# Substitutions in a minibinder against a nuclear transport factor 2 family protein

The target is a nuclear transport factor 2 family protein from *Pseudoalteromonas xiamenensis*, possibly one domain of it. Its binding site spans a sheet bearing aromatic and charged side chains, neighbouring loops, and a largely hydrophobic helical stretch near the C-terminus.

Target sequence: MDNRVAKFVENYNKLSKHELDRLNDMYHWNVRFQDPIHDIEGLDALRGYFSSLYQNLVHINFVVEHYFELEEFVFLYWTMNFRHQKLNGCKDILVSGHSHLVFEGEKVSYHRDYLDLGEMLYEHIPALGWVVKAIKKKASQ

Starting binder, 65 residues: SPELAALEAEFERLEGELFALFDELDRLKADPNGTHEQRWDVIEQISDTIEQMMAVAIRIEALRQ

All structures and binding effects here were computed, and none is an experimental finding. Each mutant was built on the running best, initially the starting binder, and its substitutions were discarded unless it was predicted to bind better.

## Alanine for Glu44, aspartate for Ser47

The binder with alanine in place of Glu44 and aspartate in place of Ser47 was predicted to fall far short of the running best. On the binder's second helix, Glu44 had formed a salt bridge with target Arg32 and a hydrogen bond with target Gln34; alanine could make neither. Asp47 kept serine's hydrogen bond to target His100 but lost the one to Tyr114.

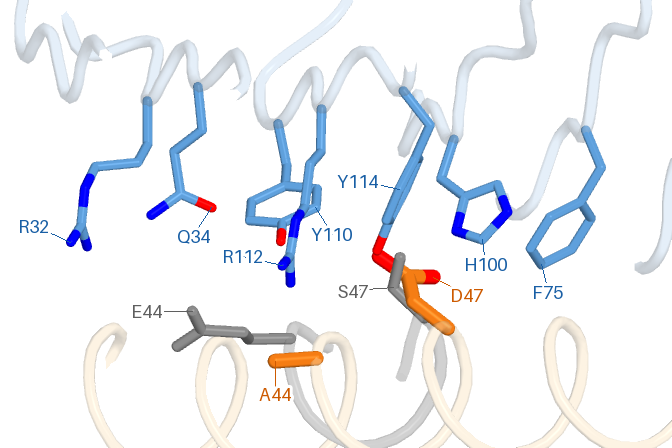
Ala44 and Asp47 near target Arg32, Gln34, His100 and Tyr114, with old side chains gray, new ones orange and target residues blue. Here and below, any dashes link polar atoms that lie close in one sampled model; only those that persist from model to model count as bonds in the text.

## Histidine for Lys29, leucine for Ser47

With histidine in place of Lys29 and leucine in place of Ser47, the predicted interaction was badly undermined. No reliable pose emerged. Lys29, on the first helix, had paired with target Glu72, which a mostly neutral histidine would do poorly, and leucine lacked serine's hydrogen-bonding hydroxyl.

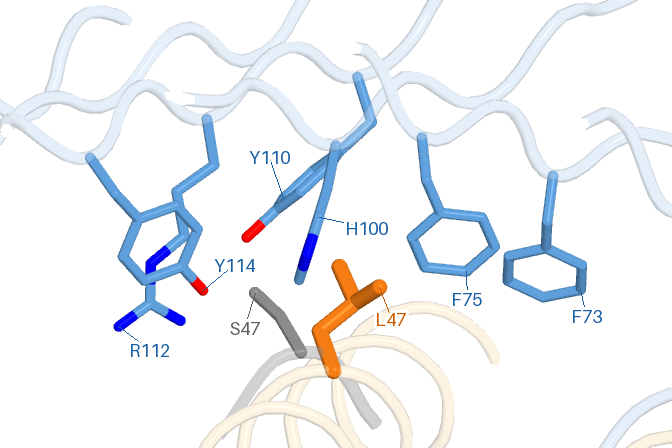
Leucine in place of Ser47, near target His100 and Tyr114.

## Serine for Glu15, asparagine for Asp41

Swapping in serine for Glu15 and asparagine for Asp41 left predicted binding about as good as before. The original residues had only grazed target Ala134 and Arg32, respectively, so there was probably little to lose.

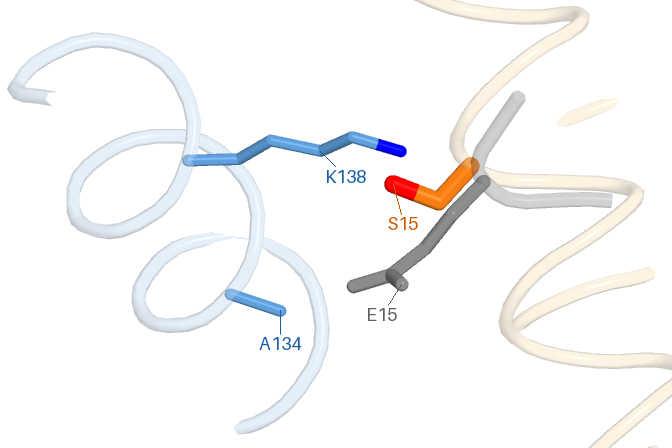
Serine in place of Glu15, near target Ala134 and Lys138.

## Tyrosine for Phe19, asparagine for Glu51

When the binder took tyrosine in place of Phe19 and asparagine in place of Glu51, its complex was predicted to form about as readily. Phe19 had rested against target Lys138, and tyrosine added hydrogen bonds to the backbone of target Ile135 and Ala139. Glu51 had bonded to target His98 and His100, whereas the shorter asparagine bonded only to His98. Gain and loss may have cancelled.

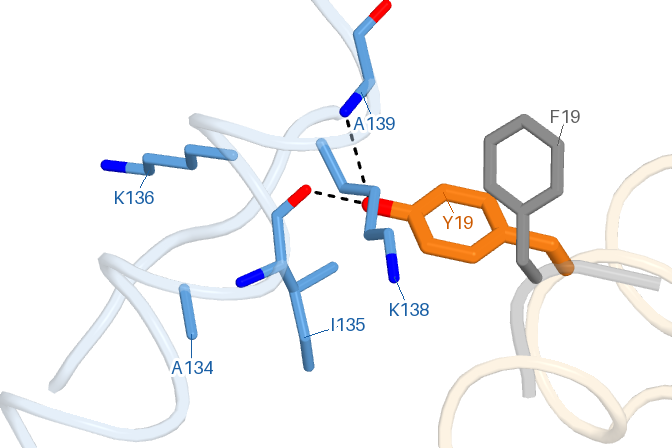
Tyrosine in place of Phe19, near target Ile135, Lys138 and Ala139.

## Lysine for Glu44, aspartate for Ser47

The binder with lysine in place of Glu44 and aspartate in place of Ser47 underperformed the running best in the prediction. Lysine gave up the links to target Arg32 and Gln34 and brought positive charge to an arginine-bearing patch. Asp47 gained a salt bridge with target Arg112, apparently too little compensation.

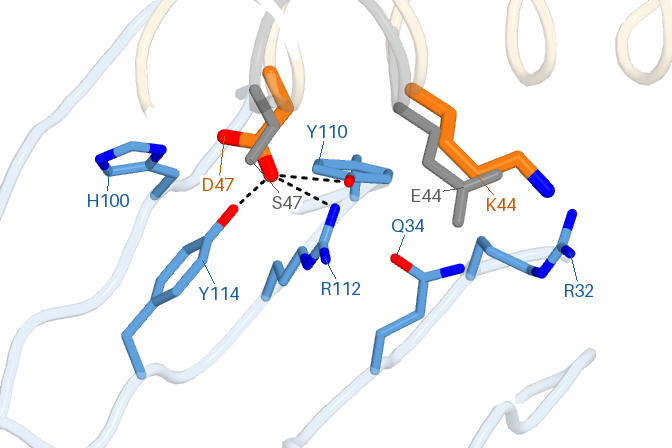
Lys44 and Asp47 near target Arg32, Gln34, His100 and Arg112.

## Glutamine for Leu18, glutamine for Glu37

Owing to glutamine in place of both Leu18 and Glu37, the modelled interaction was severely weakened. The binder could not be placed with confidence. Leu18 had only brushed target Ile135 and Glu37 had no lasting contact, so the interface did not explain this. Leu18 may have supported the binder's own fold.

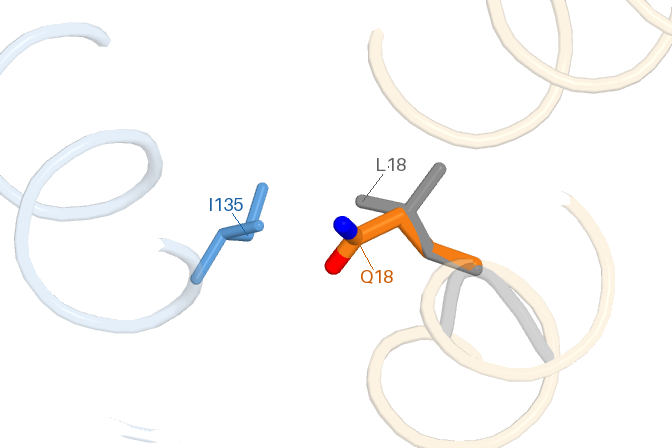
Glutamine in place of Leu18, overlaid on the earlier pose near target Ile135.

## Lysine for Trp40, tryptophan for Met54

Introducing lysine in place of Trp40 and tryptophan in place of Met54 gave a far weaker predicted binder, with no dependable pose. Trp40 had covered target Asn30, Val31, Arg32 and Glu41, and lysine there might be repelled by the arginine. Met54 had nestled among target His124, Ala127 and Leu128, where tryptophan was perhaps too bulky.

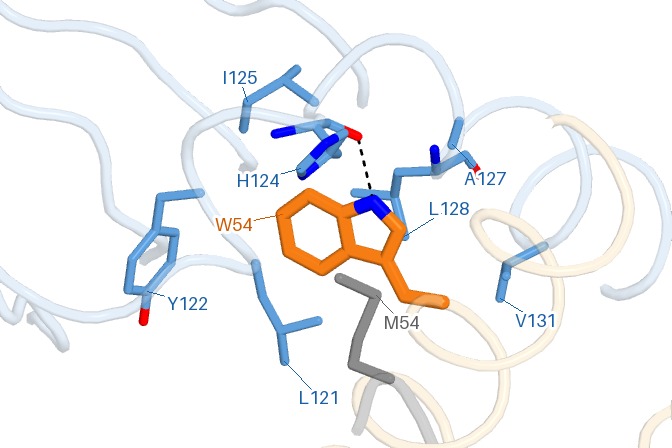
Tryptophan in place of Met54, near target His124, Ala127 and Leu128.

## Valine for Leu25, glutamine for Ile50

Once the binder carried valine in place of Leu25 and glutamine in place of Ile50, the complex was expected to form much less readily. Its geometry was uncertain. Leu25 had leaned on target Phe73, and Ile50 on target Phe75 and His100. Valine has less reach and favors helices less, while glutamine may have pushed a polar amide against a hydrophobic surface.

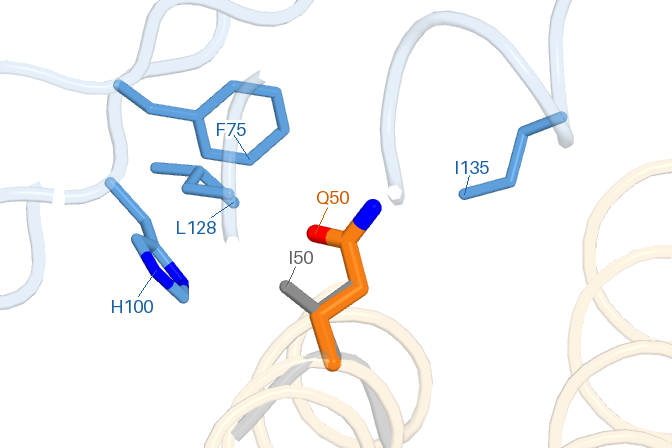
Glutamine in place of Ile50, overlaid on the earlier pose near target Phe75 and His100.

## Glutamine for Glu44, leucine for Met54

The binder with glutamine in place of Glu44 and leucine in place of Met54 roughly matched the running best in predicted affinity. Glutamine lost the salt bridge to target Arg32 but still bonded to Gln34, suggesting that the charge was dispensable here. Leucine stayed against target Ala127 and Leu128, trading His124 for Leu121 and Val131.

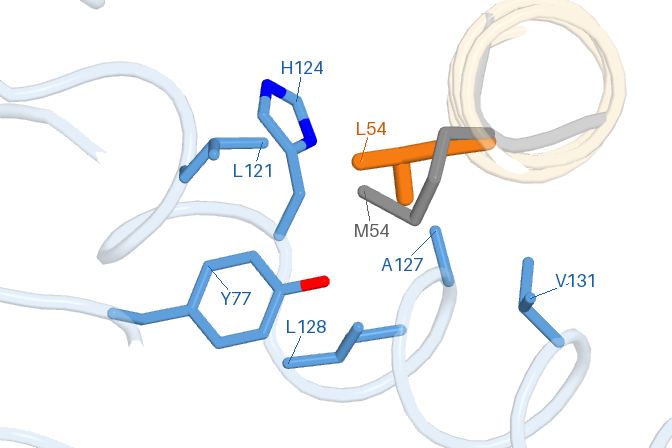
Leucine in place of Met54, near target Leu121, Ala127, Leu128 and Val131.

## Phenylalanine for Glu51 and Met53

With phenylalanine in place of both Glu51 and Met53, the computed interaction suffered greatly. No convincing pose was found. A phenyl ring could not reproduce Glu51's hydrogen bonds to the target histidines. Met53 had scarcely reached target Val131, leaving its role unclear.

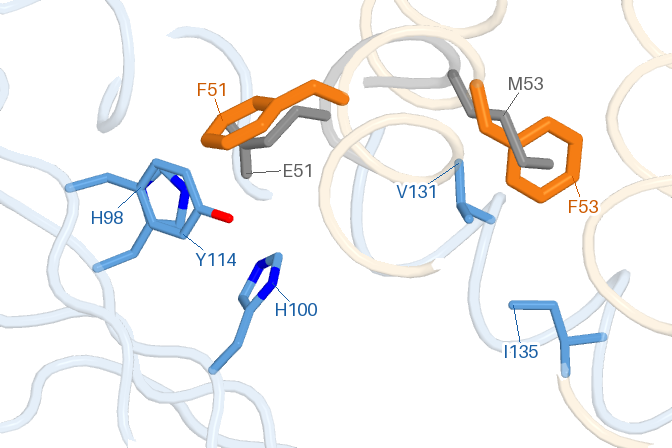
Phe51 and Phe53 near target His98, His100 and Val131.

## Threonine for Glu44, asparagine for Ala57

Swapping in threonine for Glu44 and asparagine for Ala57 left a weaker predicted binder. Threonine bonded to target Tyr110 instead of Arg32 and Gln34. Ala57 had fitted against target Ala127 and Trp130, a nonpolar contact that the larger, polar asparagine mostly lost.

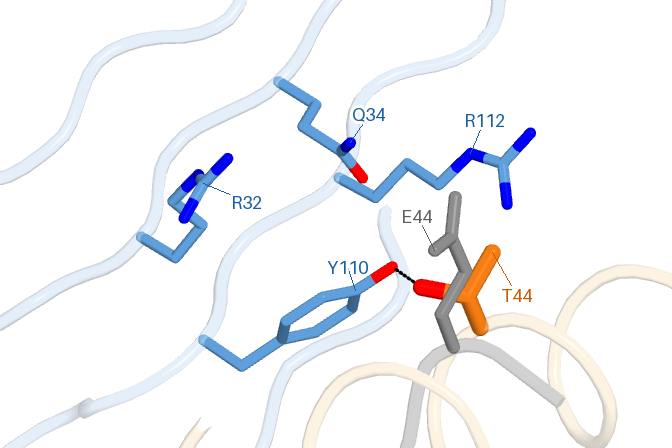
Threonine in place of Glu44, near target Arg32, Gln34 and Tyr110.

## Leucine for Phe11, threonine for Ile50

When the binder received leucine in place of Phe11 and threonine in place of Ile50, the complex was predicted to form about as readily. Leucine lost Phe11's contacts with target Trp130 and Val131, and threonine kept target His100 but not Phe75. Those contacts seemed expendable. Threonine's branched shape resembles isoleucine's, which may be why it was tolerated.

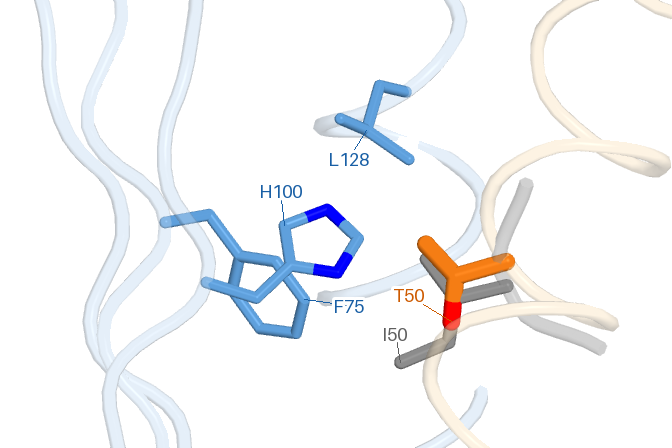
Threonine in place of Ile50, near target Phe75 and His100.

## Asparagine for Ile46, glutamine for Glu51

The binder with asparagine in place of Ile46 and glutamine in place of Glu51 was predicted to trail the running best by far. Its placement was unreliable. Ile46 had lain against target Phe73, a poor partner for asparagine. Since an amide had been tolerated at binder position 51, position 46 was the likelier cause, though this was not isolated.

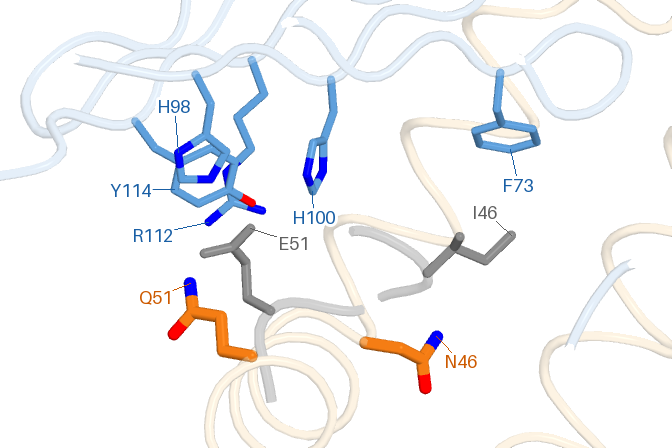
Asn46 and Gln51, overlaid on the earlier pose near target Phe73, His98 and His100.

## Alanine for Leu18, leucine for Glu51

Owing to alanine in place of Leu18 and leucine in place of Glu51, the predicted interaction was sharply undermined, and no trustworthy pose remained. Leucine could not hydrogen-bond to target His98 or His100, and shrinking Leu18 may have loosened the binder's core.

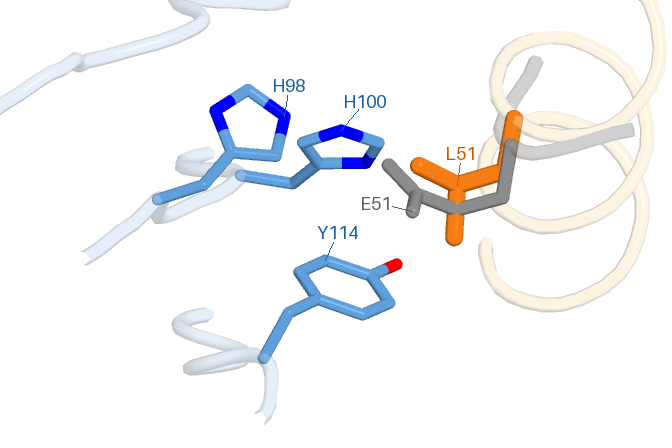
Leucine in place of Glu51, near target His98, His100 and Tyr114.

## Threonine for Ser47, phenylalanine for Asp48

Putting threonine in place of Ser47 and phenylalanine in place of Asp48 gave a much weaker predicted binder, with no well-defined pose. Threonine kept a hydroxyl, but its extra methyl may have crowded target His100 and Tyr114. Phenylalanine removed the charge that had paired with target Arg112.

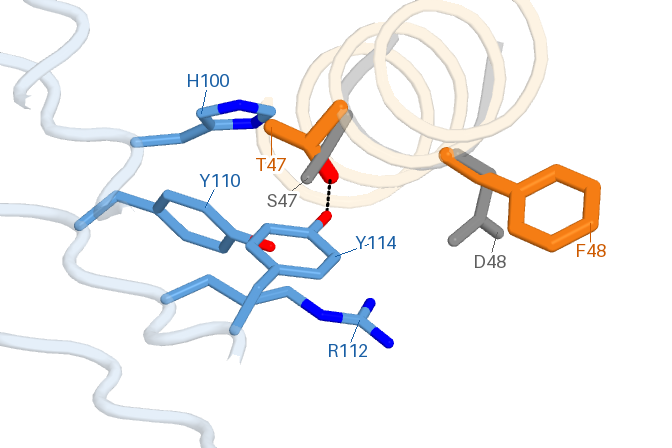
Thr47 and Phe48 near target His100, Arg112 and Tyr114.

## Lysine for Leu25, valine for Ile43

Once the binder had lysine in place of Leu25 and valine in place of Ile43, the complex was expected to form about as readily. Lysine retained leucine's contact with target Phe73 and added salt bridges to the target loop's Glu71 and Glu72. Valine kept target Tyr110 but exchanged Val102 for Phe73, possibly offsetting that gain.

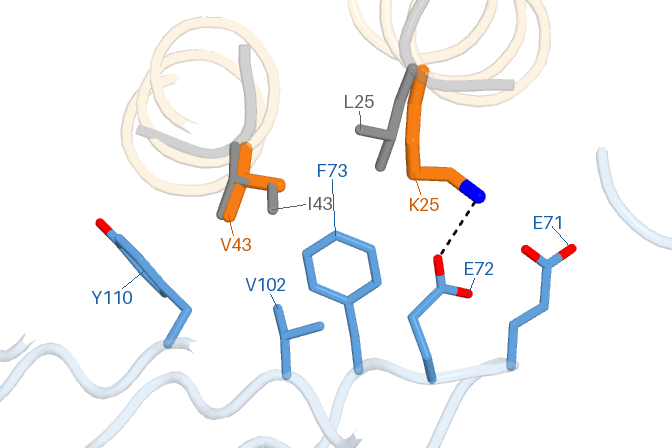
Lys25 and Val43 near target Glu71, Glu72, Phe73 and Val102.

## Isoleucine for Phe22, aspartate for Ala57

The binder with isoleucine in place of Phe22 and aspartate in place of Ala57 underperformed the running best in predicted binding. Phe22 had spanned target Phe73 and Ile135, whereas isoleucine merely grazed target Leu70. Aspartate bonded to target His124 but abandoned Ala127 and Trp130. Lost nonpolar packing probably outweighed the new bond.

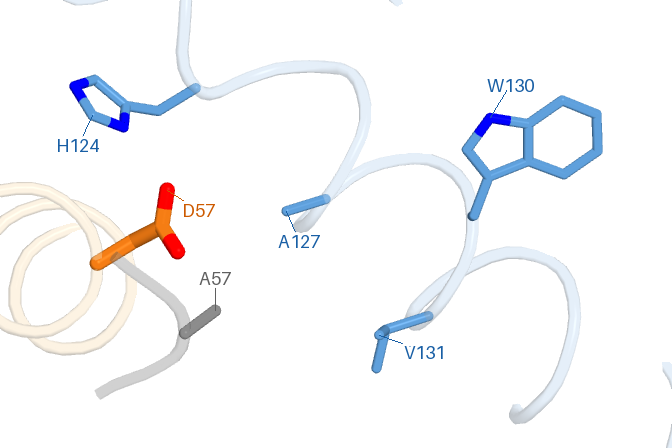
Aspartate in place of Ala57, near target His124, Ala127 and Trp130.

## Lysine for Leu25, methionine for Ile50

With lysine in place of Leu25 and methionine in place of Ile50, the predicted interaction was reinforced, and this mutant became the running best. Lysine again paired with target Glu71 and Glu72. The longer, flexible methionine kept target Phe75 and left His100 for Ile135, linking the target's sheet and helix. Lys25 had brought no net gain alongside Val43, which hinted that methionine mattered, but neither was tested alone.

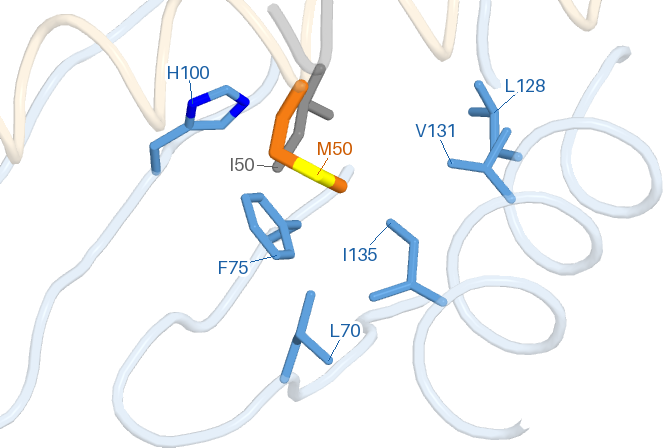
Methionine in place of Ile50, near target Phe75, His100 and Ile135.

## Methionine for Trp40, proline for Met54

Swapping in methionine for Trp40 and proline for Met54, on top of Lys25 and Met50, gave a stronger predicted binder and a new running best. Trp40 had by then been touching target Arg32, Ser109 and Tyr110; methionine kept only Arg32. Nearby, binder His36 bonded to the backbone of target Asn30, and binder Asp41 paired with target Arg32.

Met54 had been resting on target Leu128 and Val131, while proline sat against His124, Ala127 and Leu128. Proline usually disrupts helices, but its compact ring may have suited this spot. The credit could not be divided between the substitutions.

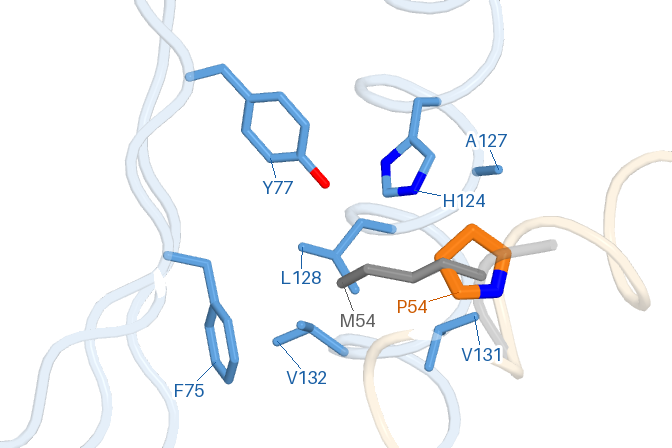
Proline in place of Met54, near target His124, Ala127 and Leu128.

## What the target wants from a binder

The best design carried Lys25, Met40, Met50 and Pro54. It was predicted to bind far better than the starting binder, with a confidently modelled interface.

Final sequence: SPELAALEAEFERLEGELFALFDEKDRLKADPNGTHEQRMDVIEQISDTMEQMPAVAIRIEALRQ

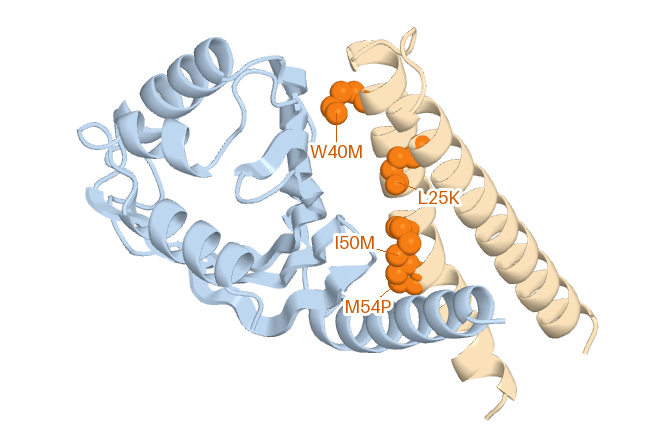
The final complex, with the target pale blue, the binder pale orange and the substituted side chains as orange spheres.

Because substitutions came in pairs, preferences at single positions are inferences. Against the target's sheet, the predictions favor polar side chains on the binder's second helix: glutamate or glutamine at 44 for target Gln34, a small serine at 47 for His100 and Tyr114, aspartate at 48 for Arg112, and glutamate or asparagine at 51 for His98.

Beside these, they favor hydrophobic packing: binder Phe22 and Ile46 on target Phe73, Met50 between target Phe75 and Ile135, and a modest nonpolar residue at 54 with alanine at 57 against the target's helical stretch. At the edges, binder Lys25 complements the acidic loop, and Met40 suffices beside target Arg32.

The predictions argue against replacing binder Ser47 or Leu18, and against placing lysine at 40 or 44, hydrophobic residues at 51, tryptophan at 54, glutamine at 50, or polar residues at 46 and 57.